# Editing an antibody Fv against integrin beta-4

Target, integrin beta-4: GSSGSSGSHDSRLTAGVPDTPTRLVFSALGPTSLRVSWQEPRCERPLQGYSVEYQLLNGGELHRLNIPNPAQTSVVVEDLLPNHSYVFRVRAQSQEGWGREREGVITIESQVSGPSSG

Starting Fv, with heavy (HC) and light (LC) chains each numbered sequentially: VH: EVQLVESGGGLVQPGGSLRLSCAASGFTFSYFPMHWVRQAPGKGLEWVAEFRPLSGKAYYADSVKGRFTISADTSKNTAYLQMNSLRAEDTAVYYCARILVEGPEYVIEDVFLYWGQGTLVTVSS VL: DIQMTQSPSSLSASVGDRVTITCRASQSIGNDLAWYQQKPGKAPKLLIYSASSLQSGVPSRFSGSRSGTDFTLTISSLQPEDFATYYCQQEYSSPLTFGQGTKVEIK

Modelled complex:
């Protein structure tokens, strides 16, 4: 939506940058493949797109997927290592800049299961 | 089992300081943001702060920004809320809370599944 | 900030009654709303998230629905253990905000 601004962080968050994407969802498509989905965040300005960043939790190459289509709220990520934890960060962009990211940690286990409880 | 245990509350004069602790167990501490939510006596709930252990980033409600600092020691599985320049309106039970991450698709959103028992902070002369 | 307005502020009902609590957002928030139950001296307990998704372990007599910016928590047949205060929370944008609460008292 394009209603009201939120001022929970610094002045950039209230100055037309998008809010944090809501509801980050990970759907395993296979042992090395993941669909990452999110919900369009609130922004006073038209959204221009998203950035999806990910890397191995214990360090490694940072990967960035640029999504210039603001109507696209999911992306398939390939070539992941099974049984390894990755941190993902999704954020939205407007003409005023990048908003605060939504972050999540996921492990794709063999047999496709989620993080253990705890 | 997931457990969150707050401590450090007490009586303090206006302008004083307190540090609250939230000891966490039963989950991988660094994988989850930690939140503080407070409740003034007889009143509703107010979100206060969020800390993300992996990135070290912190976020605050406008009512506490500049006075409160949230942090964590991942080696001790403990989050902290340093409260400075305390005011009467900061009187509340302070809860630490952890977000919901459940379901077949690992949904992550700002909804609090796990809460501690709360610790009371009273700011009065 | 998104204001969440609950009604009523309190109500009295008998065991077995259908109870309805409403929460209105000051702007569109989609389905990004949670409901909590809180008993005296206890931390809140999550009941519903994403407007209508029932949290694991919560009795099926609880349900949530949305019409525009109006959200409803329904208890289909009130039980003695349902005496509590209920809060809504928007999960749409920061800062996260809660309704003022609705106290449900058993007649």
């Amino acid at each position: 939506g394009s209603s009201g601004s939120s001022g929970s962080h610094d002045s950039r968050l209230t100055a037309g940058v998008p809010d944090t994407p809501t509801r980050l969802v990970f759907s395993a498509l296979g042992p090395t493949s993941l669909r990452v989905s999110w919900q369009e965040p609130r922004c006073e300005r038209p959204l221009q797109g998203y950035s999806v960043e990910y890397q191995l939790l214990n360090g490694g190459e940072l990967h960035r997927l640029n999504i210039p289509n603001p109507a696209q709220t999911s992306v398939v990520v390939e070539d992941l290592l099974p049984n390894h934890s990755y941190v993902f960060r999704v954020r939205a962009q407007s003409q005023e800049g990048w908003g605060r990211e939504r972050e999540g940690v996921i492990t794709i286990e063999s047999q496709v299961s989620g993080p253990s409880s705890g | 089992e997931v457990q969150l245990v707050e401590s450090g509350g007490g009586l303090v004069q206006p302008g004083g300081s307190l540090r609250l602790s939230c000891a966490a167990s039963g989950f991988t501490f660094s994988y989850f943001p930690m939140h503080w939510v407070r409740q003034a006596p007889g009143k509703g709930l107010e979100w206060v702060a969020e800390f993300r252990p992996l990135s070290g980033k912190a976020y605050y409600a406008d009512s506490v920004k500049g006075r409160f600092t949230i942090s964590a020691d991942t080696s001790k599985n403990t989050a902290y809320l340093q409260m400075n320049s305390l005011r009467a309106e900061d009187t509340a039970v302070y809860y630490c809370a952890r977000i919901l991450v459940e379901g077949p698709e690992y949904v992550i959103e700002d909804v609090f599944l796990y809460w501690g028992q709360g610790t009371l902070v009273t700011v009065s002369s | 900030d998104i204001q969440m307005t609950q009604s009523p502020s309190s109500l009295s009902a008998s065991v077995g009654d259908r109870v309805t609590i409403t929460c209105r957002a000051s702007q569109s928030i989609g389905n990004d709303l949670a409901w909590y139950q809180q008993k005296p001296g206890k931390a809140p307990k999550l009941l519903i998230y994403s407007a209508s998704s029932l949290q694991s372990g919560v009795p099926s007599r609880f349900s949530g629905s949305r019409s525009g910016t109006d959200f409803t928590l329904t208890i289909s047949s009130l039980q003695p253990e349902d005496f509590a205060t209920y809060y809504c929370q928007q999960e749409y944008s920061s800062p996260l905000t809660f309704g003022q609460g609705t106290k449900v008292e058993i007649k």

All structures and outcomes here come from computation, not from experiment.

## HC S55N

Under HC S55N, the predicted interface becomes neither stronger nor weaker. The serine, in CDR-H2, only grazes target E103, whereas asparagine forms a hydrogen bond to target E101. The new bond brings no evident benefit, and the starting design remains the parent.

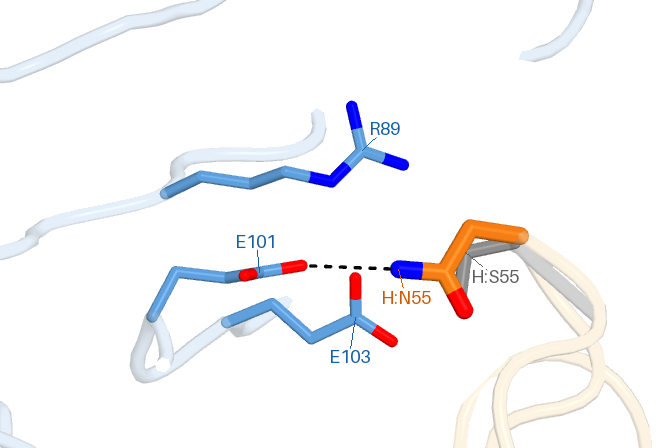
HC S55N, with the old side chain in gray, the new one in orange, and target R89, E101 and E103 in blue. These views use one predicted model apiece and draw its polar contacts as dashes; the text follows the consensus of the predictions, so the two can differ.

## HC Y31Q

Predicted binding strength for the HC Y31Q mutant is lower than for the parent. This CDR-H1 tyrosine lies against target L57 and V105 and hydrogen-bonds to target S85. Glutamine still meets both hydrophobic residues, but the bond disappears and the pose shifts. An aromatic ring probably covers this patch better than a flexible amide, and tyrosine stays.

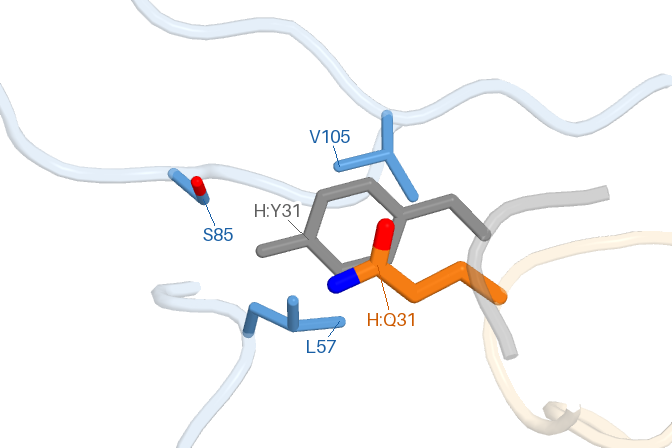
HC Y31Q with target L57, S85 and V105.

## HC I108L

When introduced into this binder, HC I108L greatly impairs predicted binding. The CDR-H3 isoleucine pairs its backbone with target strand residue L24 and nestles against target L24, F26 and G104. The leucine mutant cannot be placed reliably, so its contacts are unknown. Isoleucine, which is retained, may matter because its beta-branching favors the extended backbone needed for strand pairing.

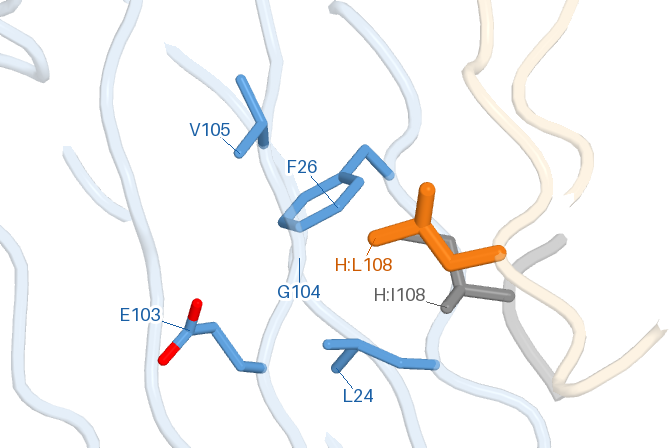
HC I108L with target L24, F26 and G104.

## HC A58H

The binder with HC A58H is predicted to be a hit comparable to the parent. Neither residue at this CDR-H2 position makes lasting contact with the target. Elsewhere, LC S94 gains a hydrogen bond to target R100, while HC K57 settles against target E101 but nears the like charge of target R91. These changes may offset one another, and the edit is dropped.

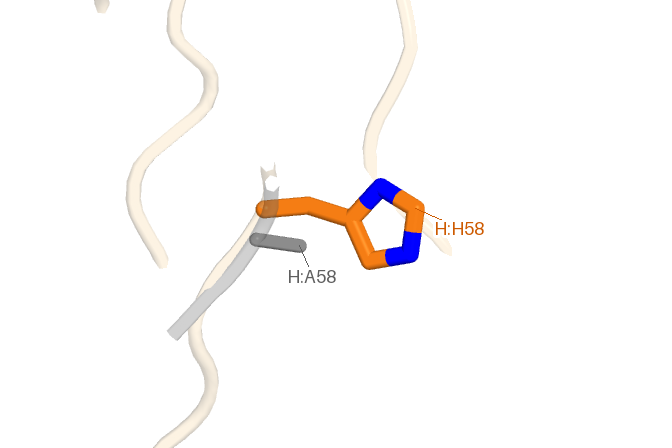
HC A58H, with no target residue close enough to draw.

## LC D32N

Carrying LC D32N, the binder is expected to attach more firmly. The CDR-L1 aspartate hydrogen-bonds to target T22 and Q39, and its neutral counterpart keeps only the bond to Q39. The pose also shifts, separating HC R52 from target R100. Relief of that repulsion could contribute, since the local bonds do not explain the gain. This mutant becomes the parent.

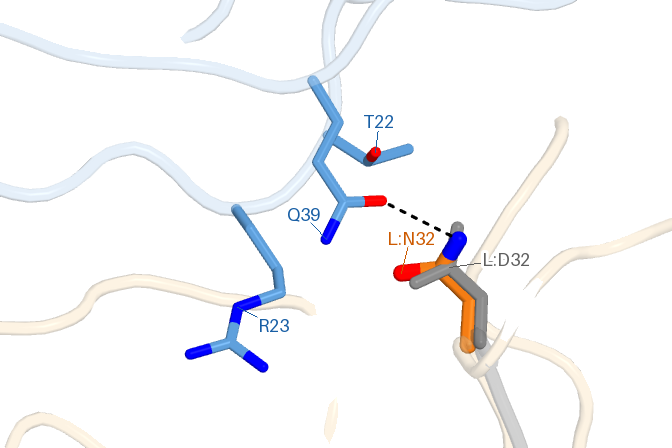
LC D32N with target T22, R23 and Q39.

## HC V107T

Under HC V107T, the modelled interface becomes stronger. Valine and threonine both rest against target R23 and V25 from CDR-H3, although the pose moves. Threonine preserves the branched shape while replacing a methyl with a hydroxyl, which may suit the partly polar surroundings, but no new contact accounts for the result. The edit is carried forward with LC D32N.

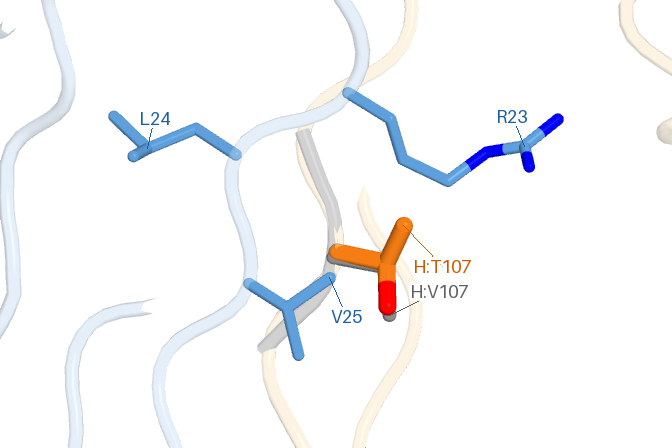
HC V107T with target R23, L24 and V25.

## HC E105D

Computed binding strength for the HC E105D mutant is about level with the parent. Both acids hydrogen-bond from CDR-H3 to target S27, and the shorter aspartate also presses against it. Meanwhile, HC R52 approaches the like charge of target R102. Either side-chain length appears acceptable, and the parent keeps glutamate.

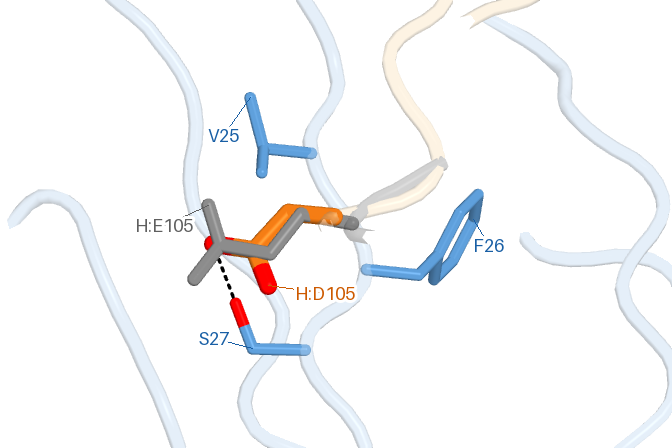
HC E105D with target V25, F26 and S27.

## HC L54Y, HC S55R and LC Y92K

When introduced together, HC L54Y, HC S55R and LC Y92K severely impair predicted binding. HC Y54 retains leucine's contacts with target L57 and V87 but not with target E103. HC R55 forms salt bridges to target E101 and E103, at the price of lying against positively charged target R89.

In CDR-L3, LC Y92 leans on target R42 and hydrogen-bonds to its backbone. Lysine bonds to the backbone of target E40 instead and lies along target P41 and R42. The pose shifts, and no single edit can be blamed, but added salt bridges clearly do not guarantee a better prediction. None of the edits is kept.

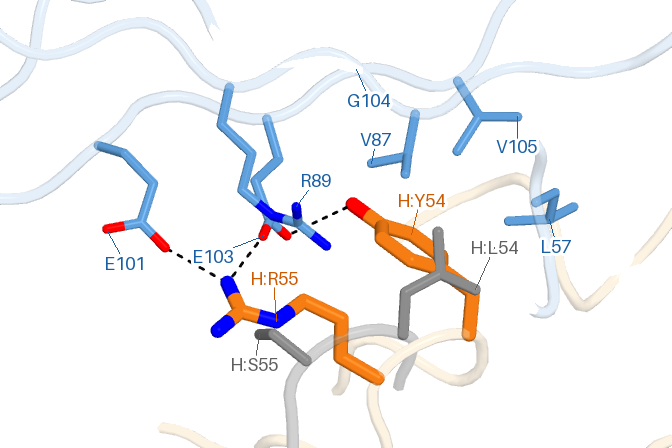
HC L54Y and HC S55R with target L57, V87, R89, E101 and E103.

## HC Y31N, HC L54G and LC Y92W

The binder with HC Y31N, HC L54G and LC Y92W is a far weaker predicted hit than the parent. HC N31 bonds to target S85 and touches target V105, but leaves target L57. HC G54 merely skims the surface that leucine covered. LC W92 abandons target R42 for target D19 and T22 as the pose changes. Lost hydrophobic packing is a plausible cause, although the effects cannot be separated. The parent stands.

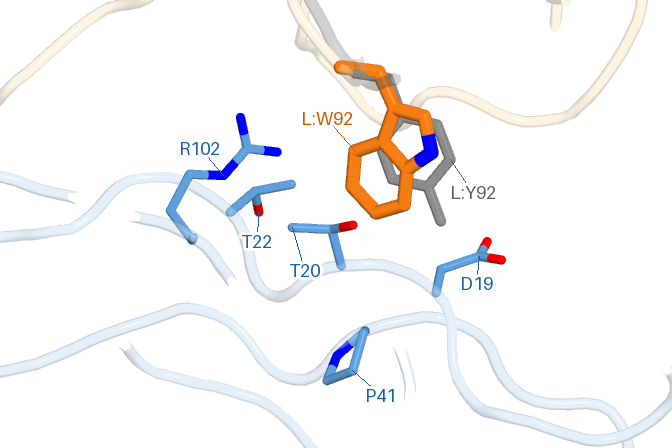
LC Y92W with target D19, T22 and P41, the old binder superimposed on the new pose.

## LC Y92L

Carrying LC Y92L, the binder is expected to attach less firmly. Leucine still contacts target R42, but the hydrogen bond to that residue's backbone is gone. Because this edit comes alone, it suggests that tyrosine supplies something beyond a hydrophobic surface, perhaps the bond or the fit of its ring. Tyrosine is retained.

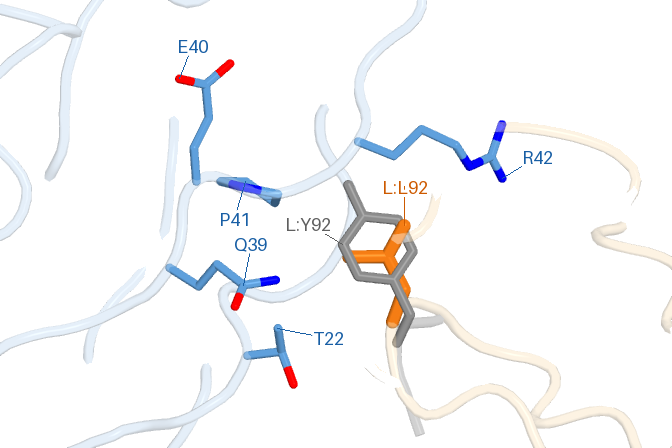
LC Y92L with target Q39, P41 and R42.

## HC Y106N

Under HC Y106N, the predicted interface becomes weaker. The CDR-H3 tyrosine sits against target F26 and I106 and pairs its backbone with target F26. Asparagine touches the same residues, but the backbone bond passes to HC E105. The large ring probably fills this hydrophobic site better and helps align the loop, so the parent is unchanged.

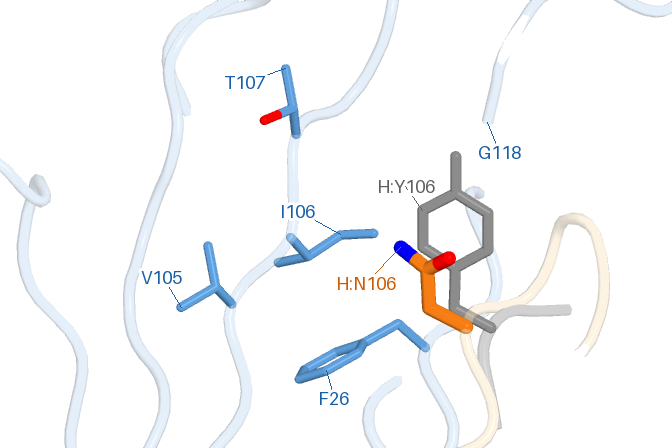
HC Y106N with target F26, V105 and I106.

## HC R52G, HC L54F and LC Y92F

Modelled binding strength for the mutant with HC R52G, HC L54F and LC Y92F is lower than for the parent. Glycine removes the bond from HC R52 to the backbone of target E101. HC F54 keeps leucine's contacts and adds target V105, while LC F92 stays against target R42 without bonding to its backbone. In the shifted pose, the lost bonds may outweigh the extra packing, though no edit is tested alone. The set is discarded.

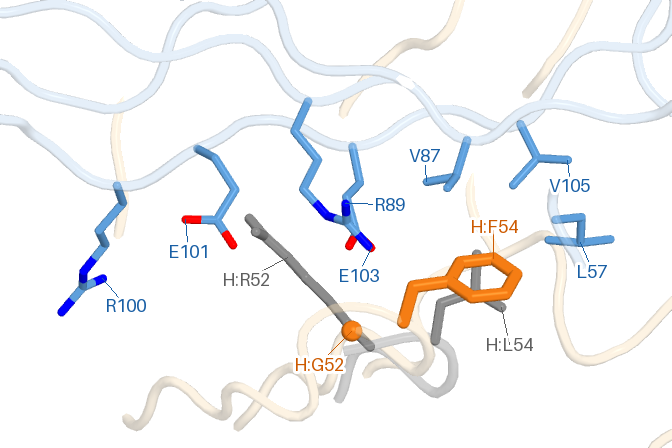
HC L54F and HC R52G with target L57, V87, E101, E103 and V105.

## HC Y31P

When introduced into the parent, HC Y31P sharply impairs predicted binding. Tyrosine covers target L57 and V105, whereas the proline mutant yields no dependable model of the complex. Proline lacks the aromatic surface and restricts the backbone, so it may both uncover the patch and distort CDR-H1. Tyrosine again stays.

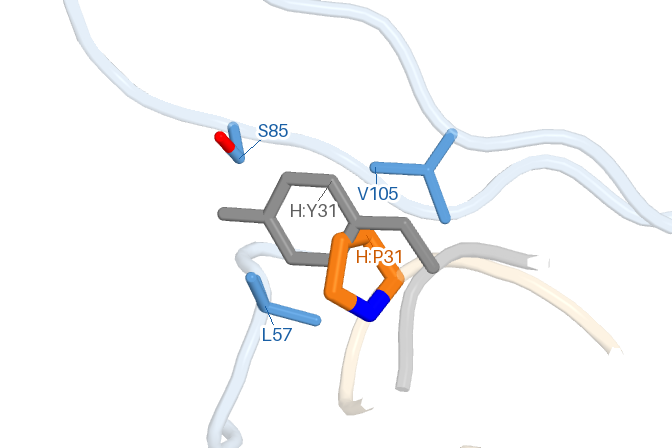
HC Y31P with target L57, S85 and V105.

## HC G103P, HC E109L and LC G30Y

The binder with HC G103P, HC E109L and LC G30Y is a stronger predicted hit than the parent. In CDR-H3, HC L109 gives up glutamate's salt bridge to target R23 but still lies against that arginine. HC P103, like the glycine before it, has no persistent target contact and may stiffen the loop. In CDR-L1, LC Y30 brushes target Q39, where glycine had no stable contact.

The pose shifts, and LC E91 gains a hydrogen bond to target T22. Credit belongs to the combination, and all three edits enter the parent.

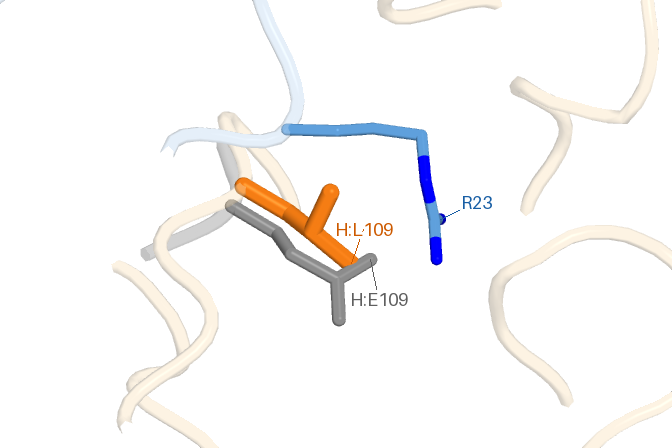
HC E109L with target R23.

## HC E102A

Carrying HC E102A, the binder is predicted to attach more firmly. Neither glutamate nor alanine at this CDR-H3 position engages the target steadily. As the pose adjusts, LC N32 replaces LC E91 as the hydrogen-bond partner of target T22. The benefit is presumably indirect, perhaps through loop shape or charge, since the contacts leave it unexplained. This mutant becomes the parent.

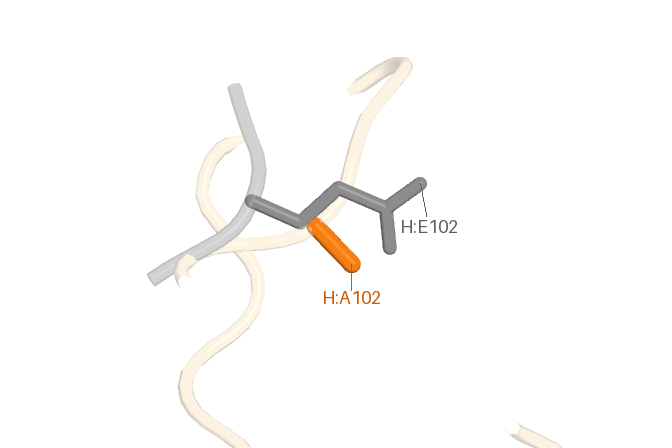
HC E102A, with no target residue near enough to show.

## HC L109W

Under HC L109W, the computed interface becomes much weaker. Tryptophan contacts target R23 as leucine does, but the arginine's other partners change: it loses its hydrogen bond to LC S50 and gains bonds to LC N31 and N32. LC Y92 also parts from target Q39. The bulky indole may crowd the site into a poorer arrangement, and leucine is kept.

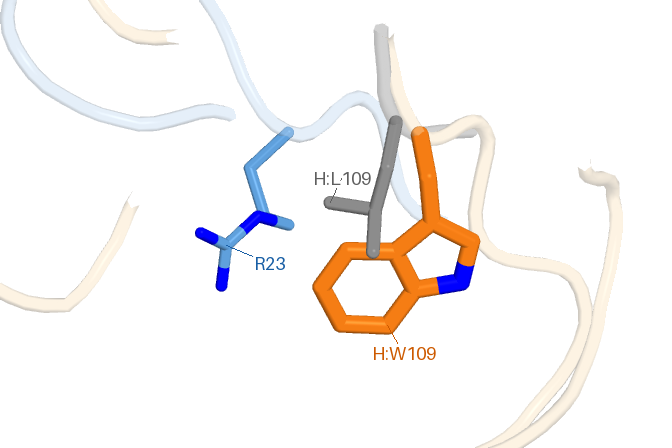
HC L109W with target R23.

## HC L109K

Predicted binding strength for the HC L109K mutant is far lower than for the parent. No trustworthy pose emerges, so the cause must be inferred from leucine's place against target R23. Lysine would put a positive charge beside that arginine, a conflict that neither leucine nor the original glutamate creates. The edit is rejected.

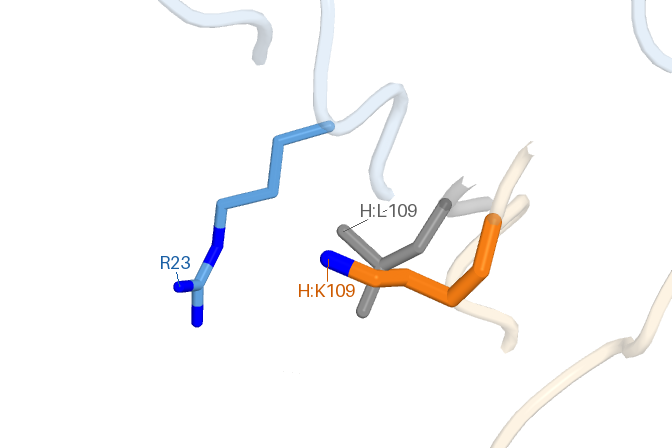
HC L109K with target R23.

## What the target favors

The best design combines HC E102A, G103P, V107T and E109L with LC G30Y and D32N. Its interface is modelled with confidence, and it is predicted to bind far better than the starting Fv.

Its sequence is: VH: EVQLVESGGGLVQPGGSLRLSCAASGFTFSYFPMHWVRQAPGKGLEWVAEFRPLSGKAYYADSVKGRFTISADTSKNTAYLQMNSLRAEDTAVYYCARILVAPPEYTILDVFLYWGQGTLVTVSS VL: DIQMTQSPSSLSASVGDRVTITCRASQSIYNNLAWYQQKPGKAPKLLIYSASSLQSGVPSRFSGSRSGTDFTLTISSLQPEDFATYYCQQEYSSPLTFGQGTKVEIK

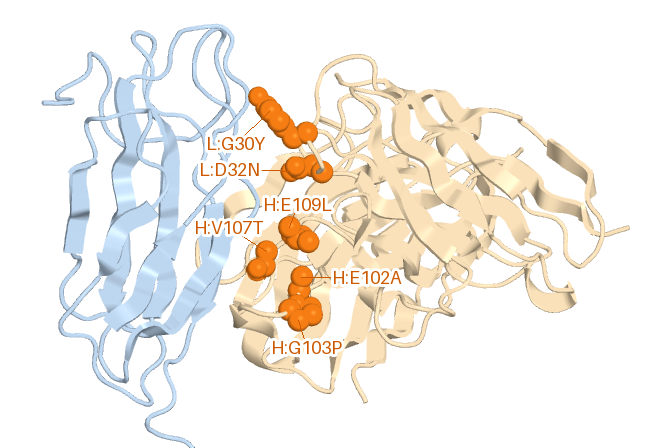
The final complex, with the target in pale blue, the binder in pale orange, and side chains that differ from the start as orange spheres.

The predictions favor a CDR-H3 that pairs with the target strand at L24 and F26, using an aromatic HC Y106, a small polar HC T107 and a beta-branched HC I108. Either acid serves at HC 105, and HC D110 maintains a salt bridge to target R102. Beside target R23, the best design has a medium-sized, uncharged HC L109, while LC E91 supplies the salt bridge.

Around this core, the models favor tyrosine at HC 31 over target L57 and V105, with HC L54 retained nearby. They prefer neutral asparagine at LC 32 and a tyrosine at LC 92 that both contacts and hydrogen-bonds to target R42. Positions without direct contact also deserve attention, as alanine at HC 102 shows.

The predictions argue against replacing the tyrosines at HC 31, HC 106 and LC 92, exchanging HC I108 even for leucine, or placing a bulky ring or positive charge at HC 109.